Designing a nanobody against TonB: a worked handout

A tyrosine on a helix of TonB is the landmark of this site: it offers a broad aromatic face and a hydroxyl group, so a binder can both pack against it and hydrogen-bond to it. The target is the energy transducer TonB from Telluribacter, a member of the family that passes energy from the inner membrane to transporters in the outer membrane of Gram-negative bacteria. The binder is a nanobody. Every structure and every verdict on binding below is computed, drawn from a structure prediction model's own judgement of the interface, and none has been measured.

Target sequence: MKRQLMLLLALAGLWTMAGTPAAYAQSEEKIYTEVDKSPEFPGGVRAMYEYLARNIQYPTMAARNKVQGKVMTTFVVGEDGTIRDITVKSGVNKEVDQEAVRVIKRMPKWVPGELQGQRVAVQYNLPINFQVE
Starting nanobody: QVQLQESGGGVVGPGGSLRLACAFSGRITSNSNVAWFRQTPGEERDFVAAIYDIGNATSYGDFVEGRFTITRDNAKNTVNLQMNFLKPEDTADYYCAAFNIGGLRLGYAYWGQGTQVTVSS

Structure prediction before any mutation:
Amino acid sequence: MKRQLMLLLALAGLWTMAGTPAAYAQSEEKIYTEVDKSPEFPGGVRAMYEYLARNIQYPTMAARNKVQGKVMTTFVVGEDGTIRDITVKSGVNKEVDQEAVRVIKRMPKWVPGELQGQRVAVQYNLPINFQVE
Amino acid sequence: QVQLQESGGGVVGPGGSLRLACAFSGRITSNSNVAWFRQTPGEERDFVAAIYDIGNATSYGDFVEGRFTITRDNAKNTVNLQMNFLKPEDTADYYCAAFNIGGLRLGYAYWGQGTQVTVSS
Repeated sequence: MKRQLMLLLALAGLWTMAGTPAAYAQSEEKIYTEVDKSPEFPGGVRAMYEYLARNIQYPTMAARNKVQGKVMTTFVVGEDGTIRDITVKSGVNKEVDQEAVRVIKRMPKWVPGELQGQRVAVQYNLPINFQVE
Repeated sequence: QVQLQESGGGVVGPGGSLRLACAFSGRITSNSNVAWFRQTPGEERDFVAAIYDIGNATSYGDFVEGRFTITRDNAKNTVNLQMNFLKPEDTADYYCAAFNIGGLRLGYAYWGQGTQVTVSS
């Protein structure tokens, strides 16, 4: 009697433990730099430039002091098209760099990049040129 | 002083080709954003093509349908528009314009004088 009861409990325990959902754990997100289809601002590169032209506000003190140059930004376009991890790789000054970051933060969702038919997170480099004239 | 000048217009038969050039002087260089527009009398300007300071990124108006190619020529300090398979509806004055993003002057700040393209039917 005791040996059959222990065998039944052991088998039941093994079945329940073997059924844990460890197989449903999500893999780490990879961030790609080379893909089959690059992520894209909705409406394409022209629409992105029109957005930037419409939304960039040259900082008043930077304009007065003729501070100008290229802000080299990078960010991640996620698999869902969201923008995150905005970084200034090479800047001009604090207020100009902050304006570049602000306008990128306010962008709509992008069309995500694709690798081998799958949507993937992609690092995107965007230079923004600030010129006083 | 910034100066833009278009060249390469002319008369061509249907299916023919022309190559337009937009020449720069002053502060507009190979690093500038440049666009081509066209206009027929009494109509608004239509976007044709642009080349951007982001690498070799380009864009085209829908009516281009793969027939035109915009490129930079750093040696000549020009932006060129190769137009192939021309149709009578491509007849227009063609203008180049330079523009800045993040500048005090937004949009298309500098325009050329235009060059006429006529595609005889």

Residues are numbered sequentially along each chain shown, not by an antibody scheme. The landmark tyrosine is the target's Y49. In the starting model, the binder's N33 (CDR1), Y52 and I54 (CDR2) and I101 (CDR3) pack against it, while D53 (CDR2) hydrogen-bonds to it. Y52 also covers the target's V45 and R46, and I54 reaches L126 and P127. Further along CDR3, L104 packs on the target's Y58 and V132, and L106 on A53. Each variant below is made from the incumbent, the best design so far, and judged against it. Try to guess each answer before reading it.

1. Q: T58 and S59 sit side by side in CDR2, at the edge of the contact. What happens with T58E + S59K?

A: The variant is predicted to bind worse, so the starting design remains the incumbent. Before the change, T58 lightly touches the target's V45, and S59 touches V45 and R46. The model gives no reliable placement for the new side chains, so their contacts are unknown. One possible reason is that K59 brings a positive charge towards R46, which is also positive. The two mutations are made together, so neither can be blamed alone.

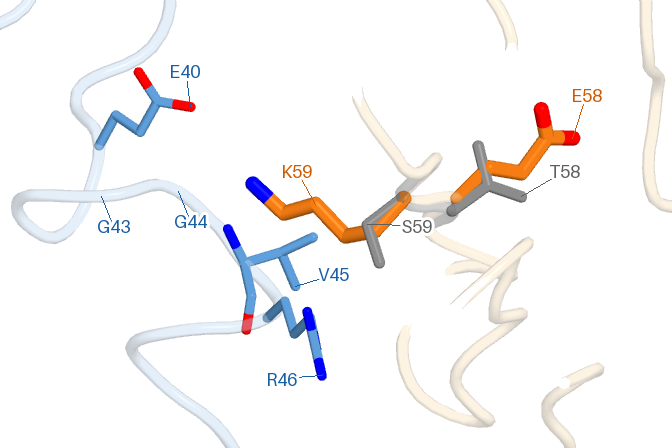
Close-up of T58E + S59K, laid onto the earlier design's pose, near the target's V45 and R46; the old side chains are gray, the new ones orange and the target's residues blue. The close-ups each come from a single predicted structure, whose polar contacts are dashed; a bond that most other predictions lack is treated as absent in the text.

2. Q: I101 and L106 are both greasy CDR3 residues facing the target's helices. What does I101V + L106A do?

A: The modelled interface improves, and this variant becomes the incumbent. I101 packs on the target's Y49 and L52; V101 keeps both and adds A53. L106 packs on A53, whereas A106 only grazes it. Perhaps slightly smaller hydrophobic side chains suit this patch better, but the pair does not show which mutation matters.

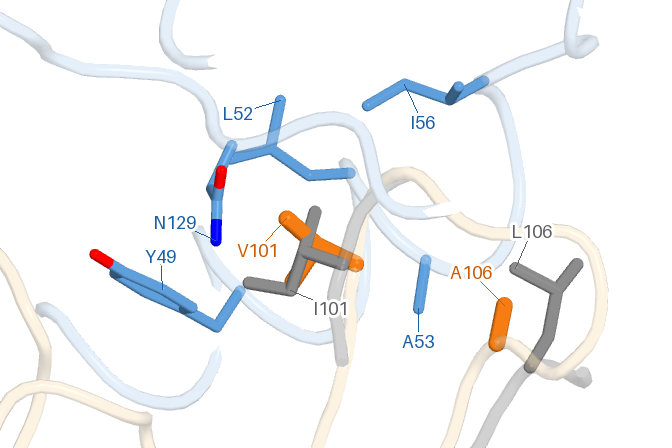
Close-up of I101V + L106A with the target's Y49, L52, A53, I56 and N129.

3. Q: D53 is in CDR2 and G103 is in CDR3. How does the incumbent respond to D53G + G103Y?

A: By the model, this variant is far less likely to bind, and the incumbent stays. D53 had been hydrogen-bonded to the target's Y49, and G103 had made slight contact with Y58 and Q131. No trustworthy pose emerges for the variant. Glycine has no side chain with which to replace the aspartate's hydrogen bond, which may contribute. The large tyrosine at 103 may matter as well, and the two effects cannot be separated here.

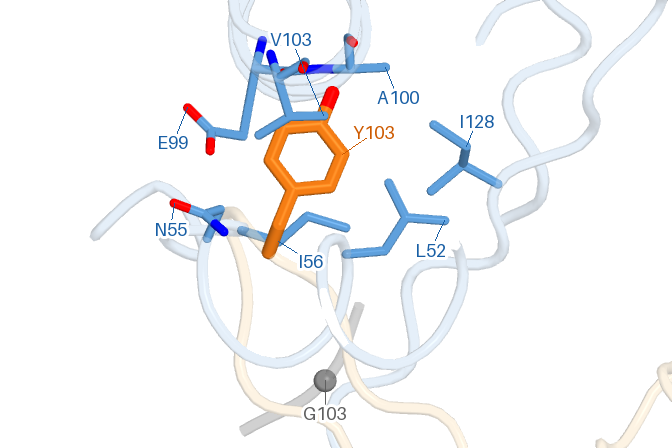
Close-up of G103Y, laid onto the earlier design's pose, with target residues including L52, N55, I56 and I128.

4. Q: Y52 is the large aromatic residue of CDR2, and G102 lies in the middle of CDR3. What follows from Y52N + G102R?

A: The variant is predicted to bind far worse, and the incumbent is kept. Y52 packs on the target's V45, R46 and Y49, while G102 pairs backbone to backbone with Q131. The model cannot place the altered residues with any confidence. Asparagine lacks the aromatic ring that covers those three target residues, a likely cost, although the arginine at 102 could be equally responsible.

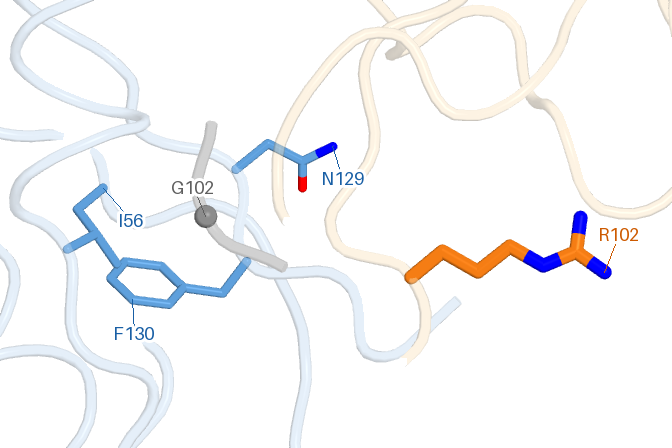
Close-up of G102R, laid onto the earlier design's pose, with the target's I56, N129 and F130.

5. Q: Now G102 changes alone, to a modest polar residue. What is the effect of G102N?

A: The modelled interface deteriorates, so the incumbent does not change. The glycine's backbone hydrogen bond with the target's Q131 is the contact at stake, and the variant's own contacts are not resolved well enough to say whether it survives. Glycine is the only residue without a side chain, so any replacement adds bulk here, which may be the problem. With a single mutation, the loss belongs to position 102.

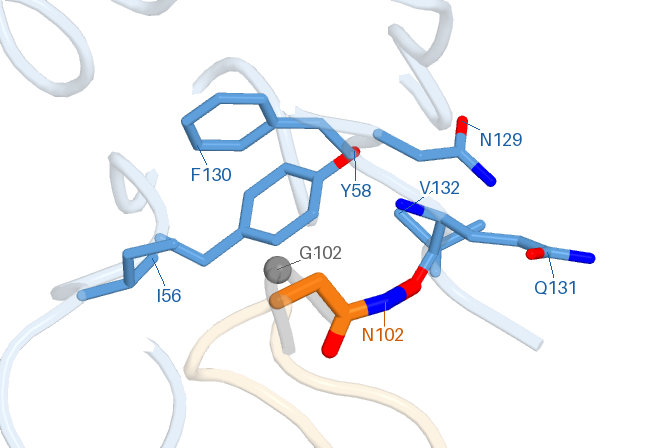
Close-up of G102N with the target's I56, Y58, N129, F130, Q131 and V132.

6. Q: N33, in CDR1, packs on the target's Y49. Would a large aromatic residue do more there, in N33W + G103N?

A: This variant is much less likely to bind, by the model, and the incumbent holds its place. N33 gives up its packing position on Y49, and G103 its light contact with Y58 and Q131, but what replaces them is unclear because the predicted pose is unreliable. Tryptophan is far bulkier than asparagine and may not fit. The mutation at 103 comes with it, so the cause stays open.

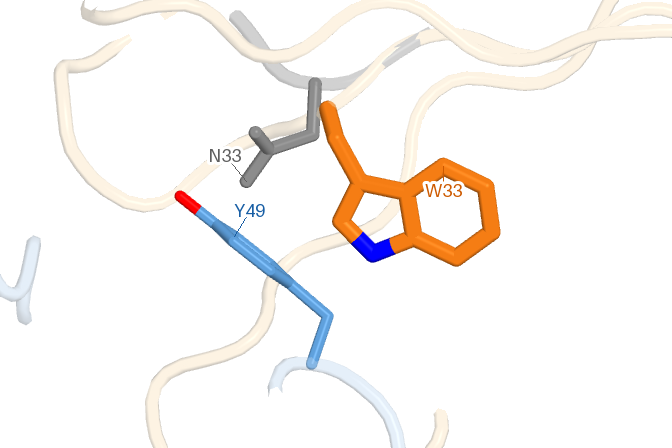
Close-up of N33W, laid onto the earlier design's pose, with the target's Y49.

7. Q: A57 is in CDR2, and V101 is the CDR3 residue facing the helices. What happens when both are altered, in A57S + V101A?

A: The variant is predicted to bind worse, and the incumbent is retained. Position 57 touches the target's V45 lightly both before and after. At 101 the change is larger: V101 packs on Y49, L52 and A53, whereas A101 loses Y49 and only brushes L52, A53, I56 and N129. The binder's D53 gains a salt bridge with the target's K70, yet the overall prediction still falls. Alanine's smaller hydrophobic surface is a reasonable explanation, though A57S is not ruled out.

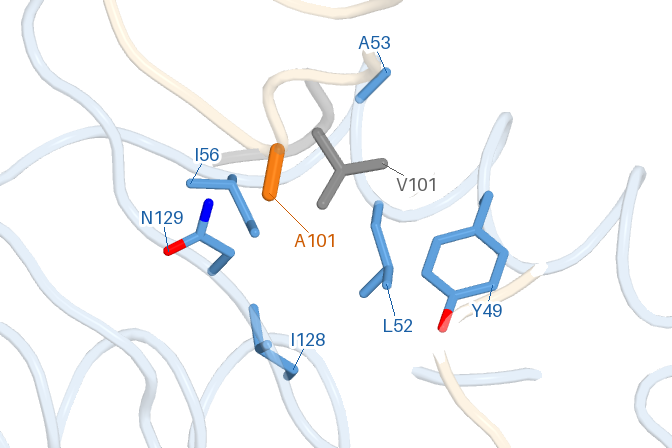
Close-up of V101A with the target's Y49, L52, A53, I56, I128 and N129.

8. Q: F99 opens the contacting stretch of CDR3, and G103 sits further along it. What does F99E + G103L bring?

A: The modelled interface deteriorates, leaving the incumbent in place. F99 packs on the target's Y49, but E99 hardly meets it. L103 keeps the light contacts with Y58 and Q131 and adds one with V132. Elsewhere, D53 trades its hydrogen bond to Y49 for a salt bridge with K70, A57 packs on V45, and G102 loses its backbone bond with Q131. Replacing an aromatic ring with a charged chain beside Y49 probably costs packing, but the pair leaves the blame shared.

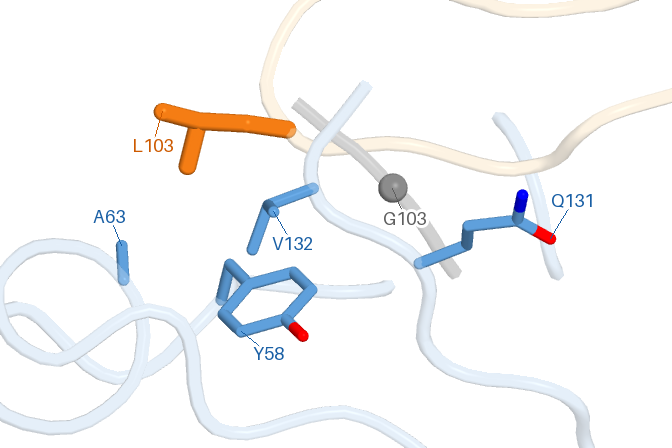
Close-up of G103L with the target's Y58, A63, Q131 and V132.

9. Q: Two CDR2 positions change next, one to a small polar residue and one to a large aromatic. How does D53S + T58W fare?

A: It is predicted to bind far worse, and the incumbent stands. D53 starts with its hydrogen bond to the target's Y49, and T58 with a slight touch on V45. The model offers no dependable view of either replacement. Serine is polar but uncharged, so the loss of the aspartate's negative charge may matter; the bulky W58 is an equally open suspect.

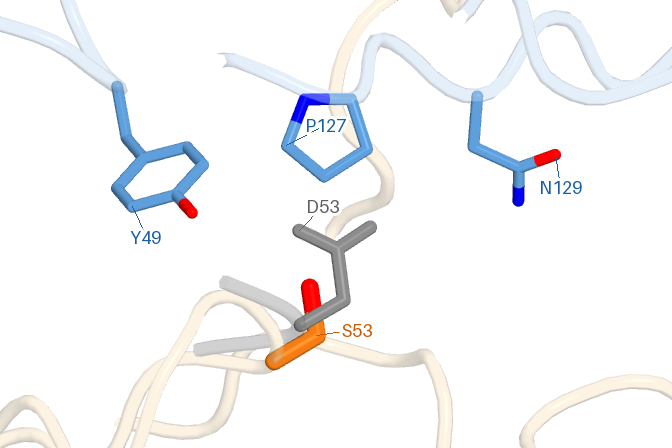
Close-up of D53S with the target's Y49, P127 and N129.

10. Q: What if position 53 keeps its negative charge but gains length, as in D53E?

A: The prediction is essentially unchanged, and the incumbent is kept. D53's hydrogen bond to the target's Y49 gives way to a salt bridge between E53 and K70, while A57 now packs on V45. One contact seems to compensate for another, which suggests that an acidic side chain of either length is tolerated here.

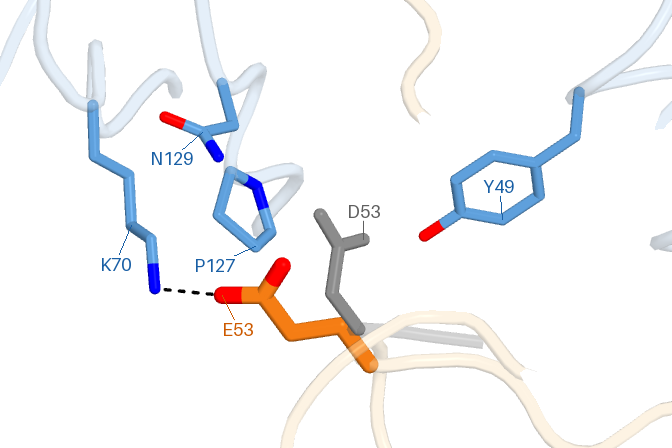
Close-up of D53E with the target's Y49, K70, P127 and N129.

11. Q: Position 101 is now valine. What does V101I, made alone, do?

A: The variant is predicted to bind worse, so valine stays in the incumbent. The contacts do not explain this: I101 packs on the same target residues as V101, namely Y49, L52 and A53, and A106 even gains packing on A53. Isoleucine is slightly larger, and that extra bulk may be unwelcome, but this is only an inference.

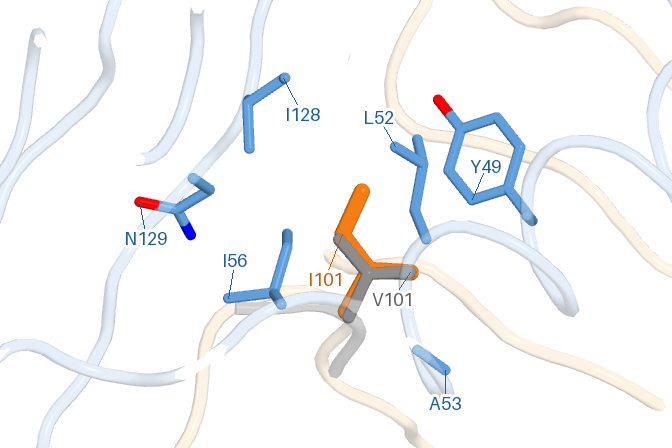
Close-up of V101I with the target's Y49, L52, A53, I56, I128 and N129.

12. Q: N33 gains a charge and L104, deep in CDR3, becomes a more flexible greasy residue. What is the result of N33D + L104M?

A: By the model, binding becomes far less likely, and the incumbent is unchanged. N33 had packed on the target's Y49, and L104 on Y58 and V132. The new arrangement is too uncertain to read. Aspartate puts a negative charge where a neutral residue had packed against a ring, a possible penalty, but L104M could also be at fault.

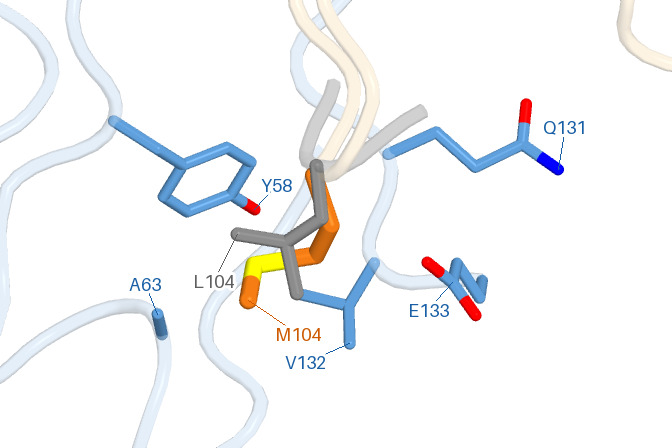
Close-up of L104M with the target's Y58, A63, Q131, V132 and E133.

13. Q: What happens when two neighbouring CDR3 residues both become isoleucine, in V101I + G102I?

A: The modelled interface deteriorates badly, and the incumbent survives. V101 had packed on the target's Y49, L52 and A53, and G102 had paired through its backbone with Q131; neither replacement is placed convincingly. V101I alone is already predicted to be worse, though not by this much. The added bulk at 102 may therefore account for the rest.

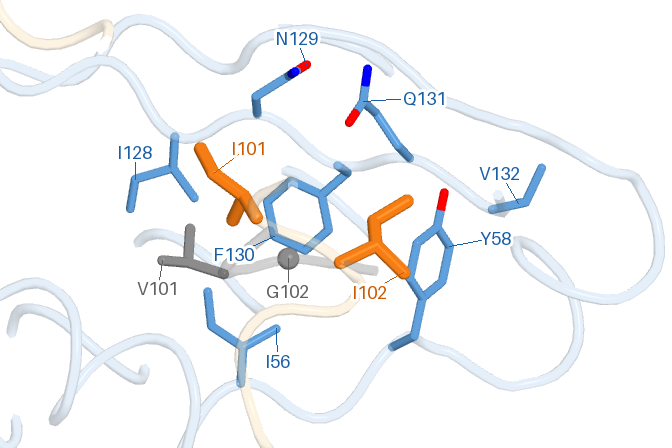
Close-up of V101I + G102I, laid onto the earlier design's pose, with target residues including I56, Y58, N129 and Q131.

14. Q: G103 has so far been changed only alongside other residues. What does the smallest step, G103A, do alone?

A: The variant is predicted to bind better and becomes the incumbent. The listed contacts give no explanation, because glycine and alanine both touch the target's Y58 and Q131 only lightly. Alanine adds a single methyl group, so the site may accept a little bulk here. The gain itself clearly belongs to this mutation.

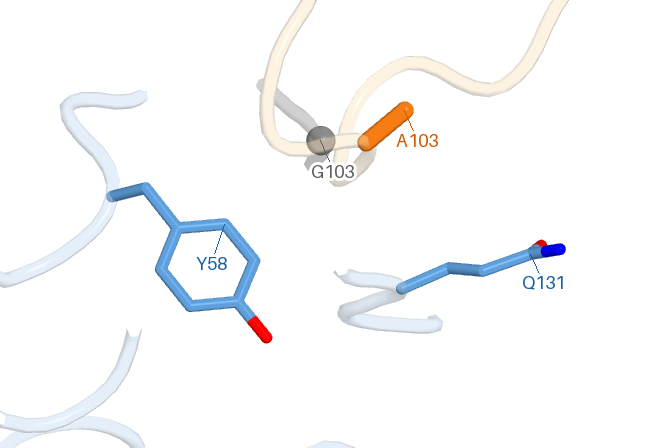
Close-up of G103A with the target's Y58 and Q131.

15. Q: N31, in CDR1, has no steady contact with the target, while I54, in CDR2, is well packed. What does N31D + I54V change?

A: The modelled interface improves, and this variant takes over as the incumbent. D31 forms a salt bridge with the target's K70, a natural match of opposite charges. V54 keeps the packing that I54 had on Y49, L126 and P127, and adds Y124. G102 also gains a backbone hydrogen bond with the backbone of N129. The new salt bridge may well help, but the trial does not separate it from I54V.

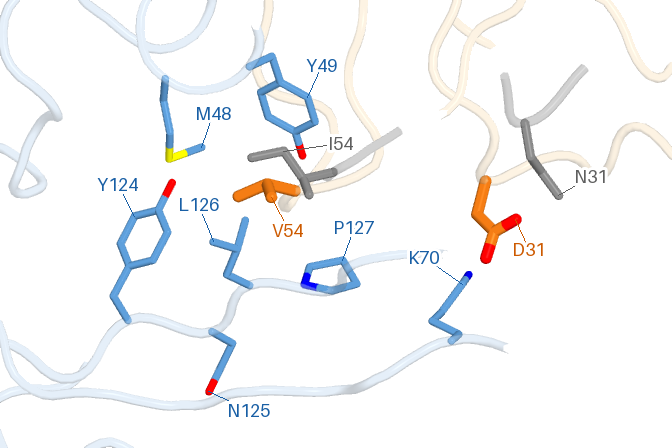
Close-up of N31D + I54V with target residues including Y49, K70, Y124, L126 and P127.

16. Q: Y52 and V54 flank D53 in CDR2. How does the incumbent take Y52E + V54L?

A: It is predicted to bind far worse, so the incumbent remains. Y52 had packed on the target's V45, R46 and Y49, and V54 on Y49, Y124, L126 and P127. The model does not commit to a position for either new side chain. Glutamate, like the asparagine tried earlier, lacks the aromatic ring, which could explain much of the loss; the larger leucine at 54 may add to it.

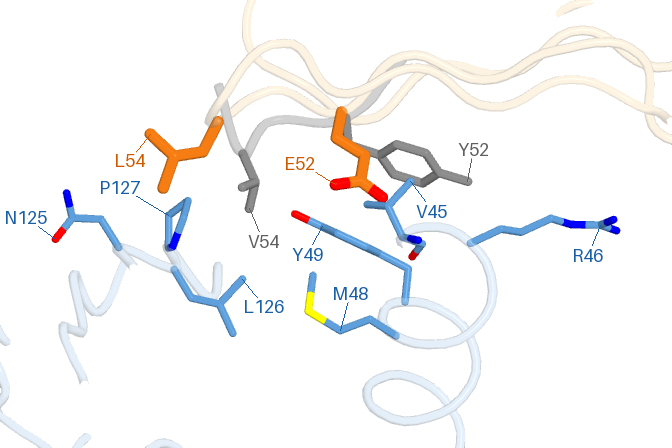
Close-up of Y52E + V54L, laid onto the earlier design's pose, with target residues including V45, R46, Y49, L126 and P127.

17. Q: Asparagine is nearly the same size as aspartate but uncharged. Is D53N an even swap?

A: No: the variant is predicted to bind worse, and the incumbent is kept. N53 still hydrogen-bonds to the target's Y49, so that contact cannot explain the drop. G102 loses its backbone bond with N129, and the negative charge at 53 is gone. With the target's positive K70 in the neighbourhood, the missing charge is a plausible cause.

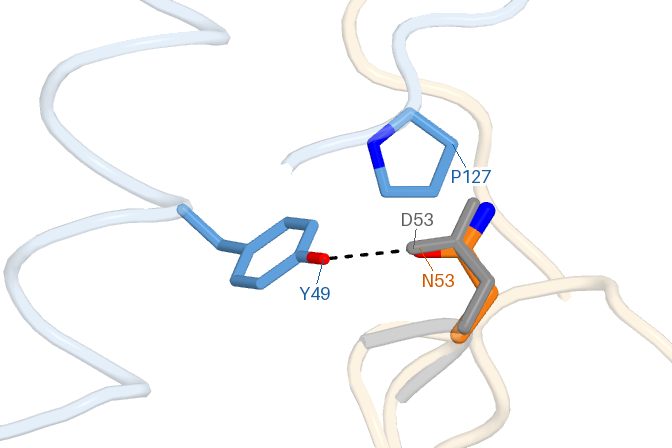
Close-up of D53N with the target's Y49 and P127.

The best design overall is the N31D + I54V variant, which also carries I101V, L106A and G103A. It is predicted to bind far better than the starting nanobody, although the model is only moderately confident in its interface.

Final nanobody: QVQLQESGGGVVGPGGSLRLACAFSGRITSDSNVAWFRQTPGEERDFVAAIYDVGNATSYGDFVEGRFTITRDNAKNTVNLQMNFLKPEDTADYYCAAFNVGALRAGYAYWGQGTQVTVSS

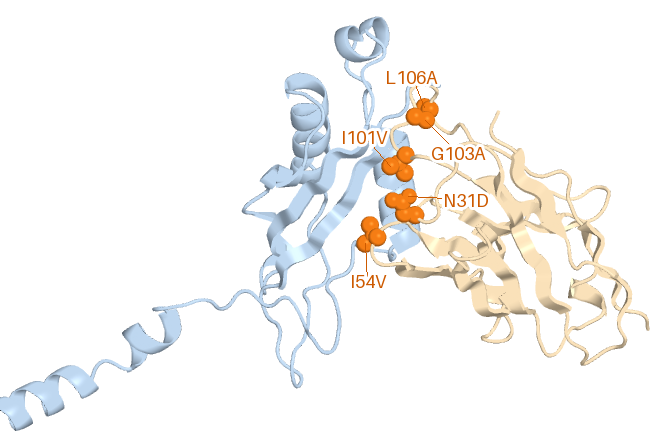
The whole final complex, with the target in pale blue, the binder in pale orange and the side chains that differ from the start as orange spheres.

What does this target want from a binder? Around Y49, V45 and R46, the predictions favor an aromatic residue at binder position 52: both replacements without a ring do far worse, though each comes with a second mutation. Position 33 appears to prefer its neutral, mid-sized asparagine, since tryptophan and aspartate both fail, again in pairs. At 101, valine is favored: isoleucine alone is worse, and alanine is worse alongside A57S. Valine at 54 belongs to an improved pair, so its own share is uncertain.

K70 invites negative charge. Aspartate and glutamate are about equal at position 53, while uncharged asparagine is worse alone, and glycine and serine are far worse in pairs. D31 offers a second acidic partner, although its benefit is not isolated.

Along N129 and Q131, the binder's backbone does the work. Glycine is favored at 102, where asparagine alone is worse and the arginine and isoleucine variants, both paired, are far worse. At 103, alanine is favored over glycine, while variants with larger residues do worse, always in company. L104 fills the area by Y58, A63 and V132, and its one tested replacement sits in a failed pair.

The predictions therefore favor keeping the ring at 52, an acid at 53 and glycine at 102, and avoiding extra bulk at 101 to 103.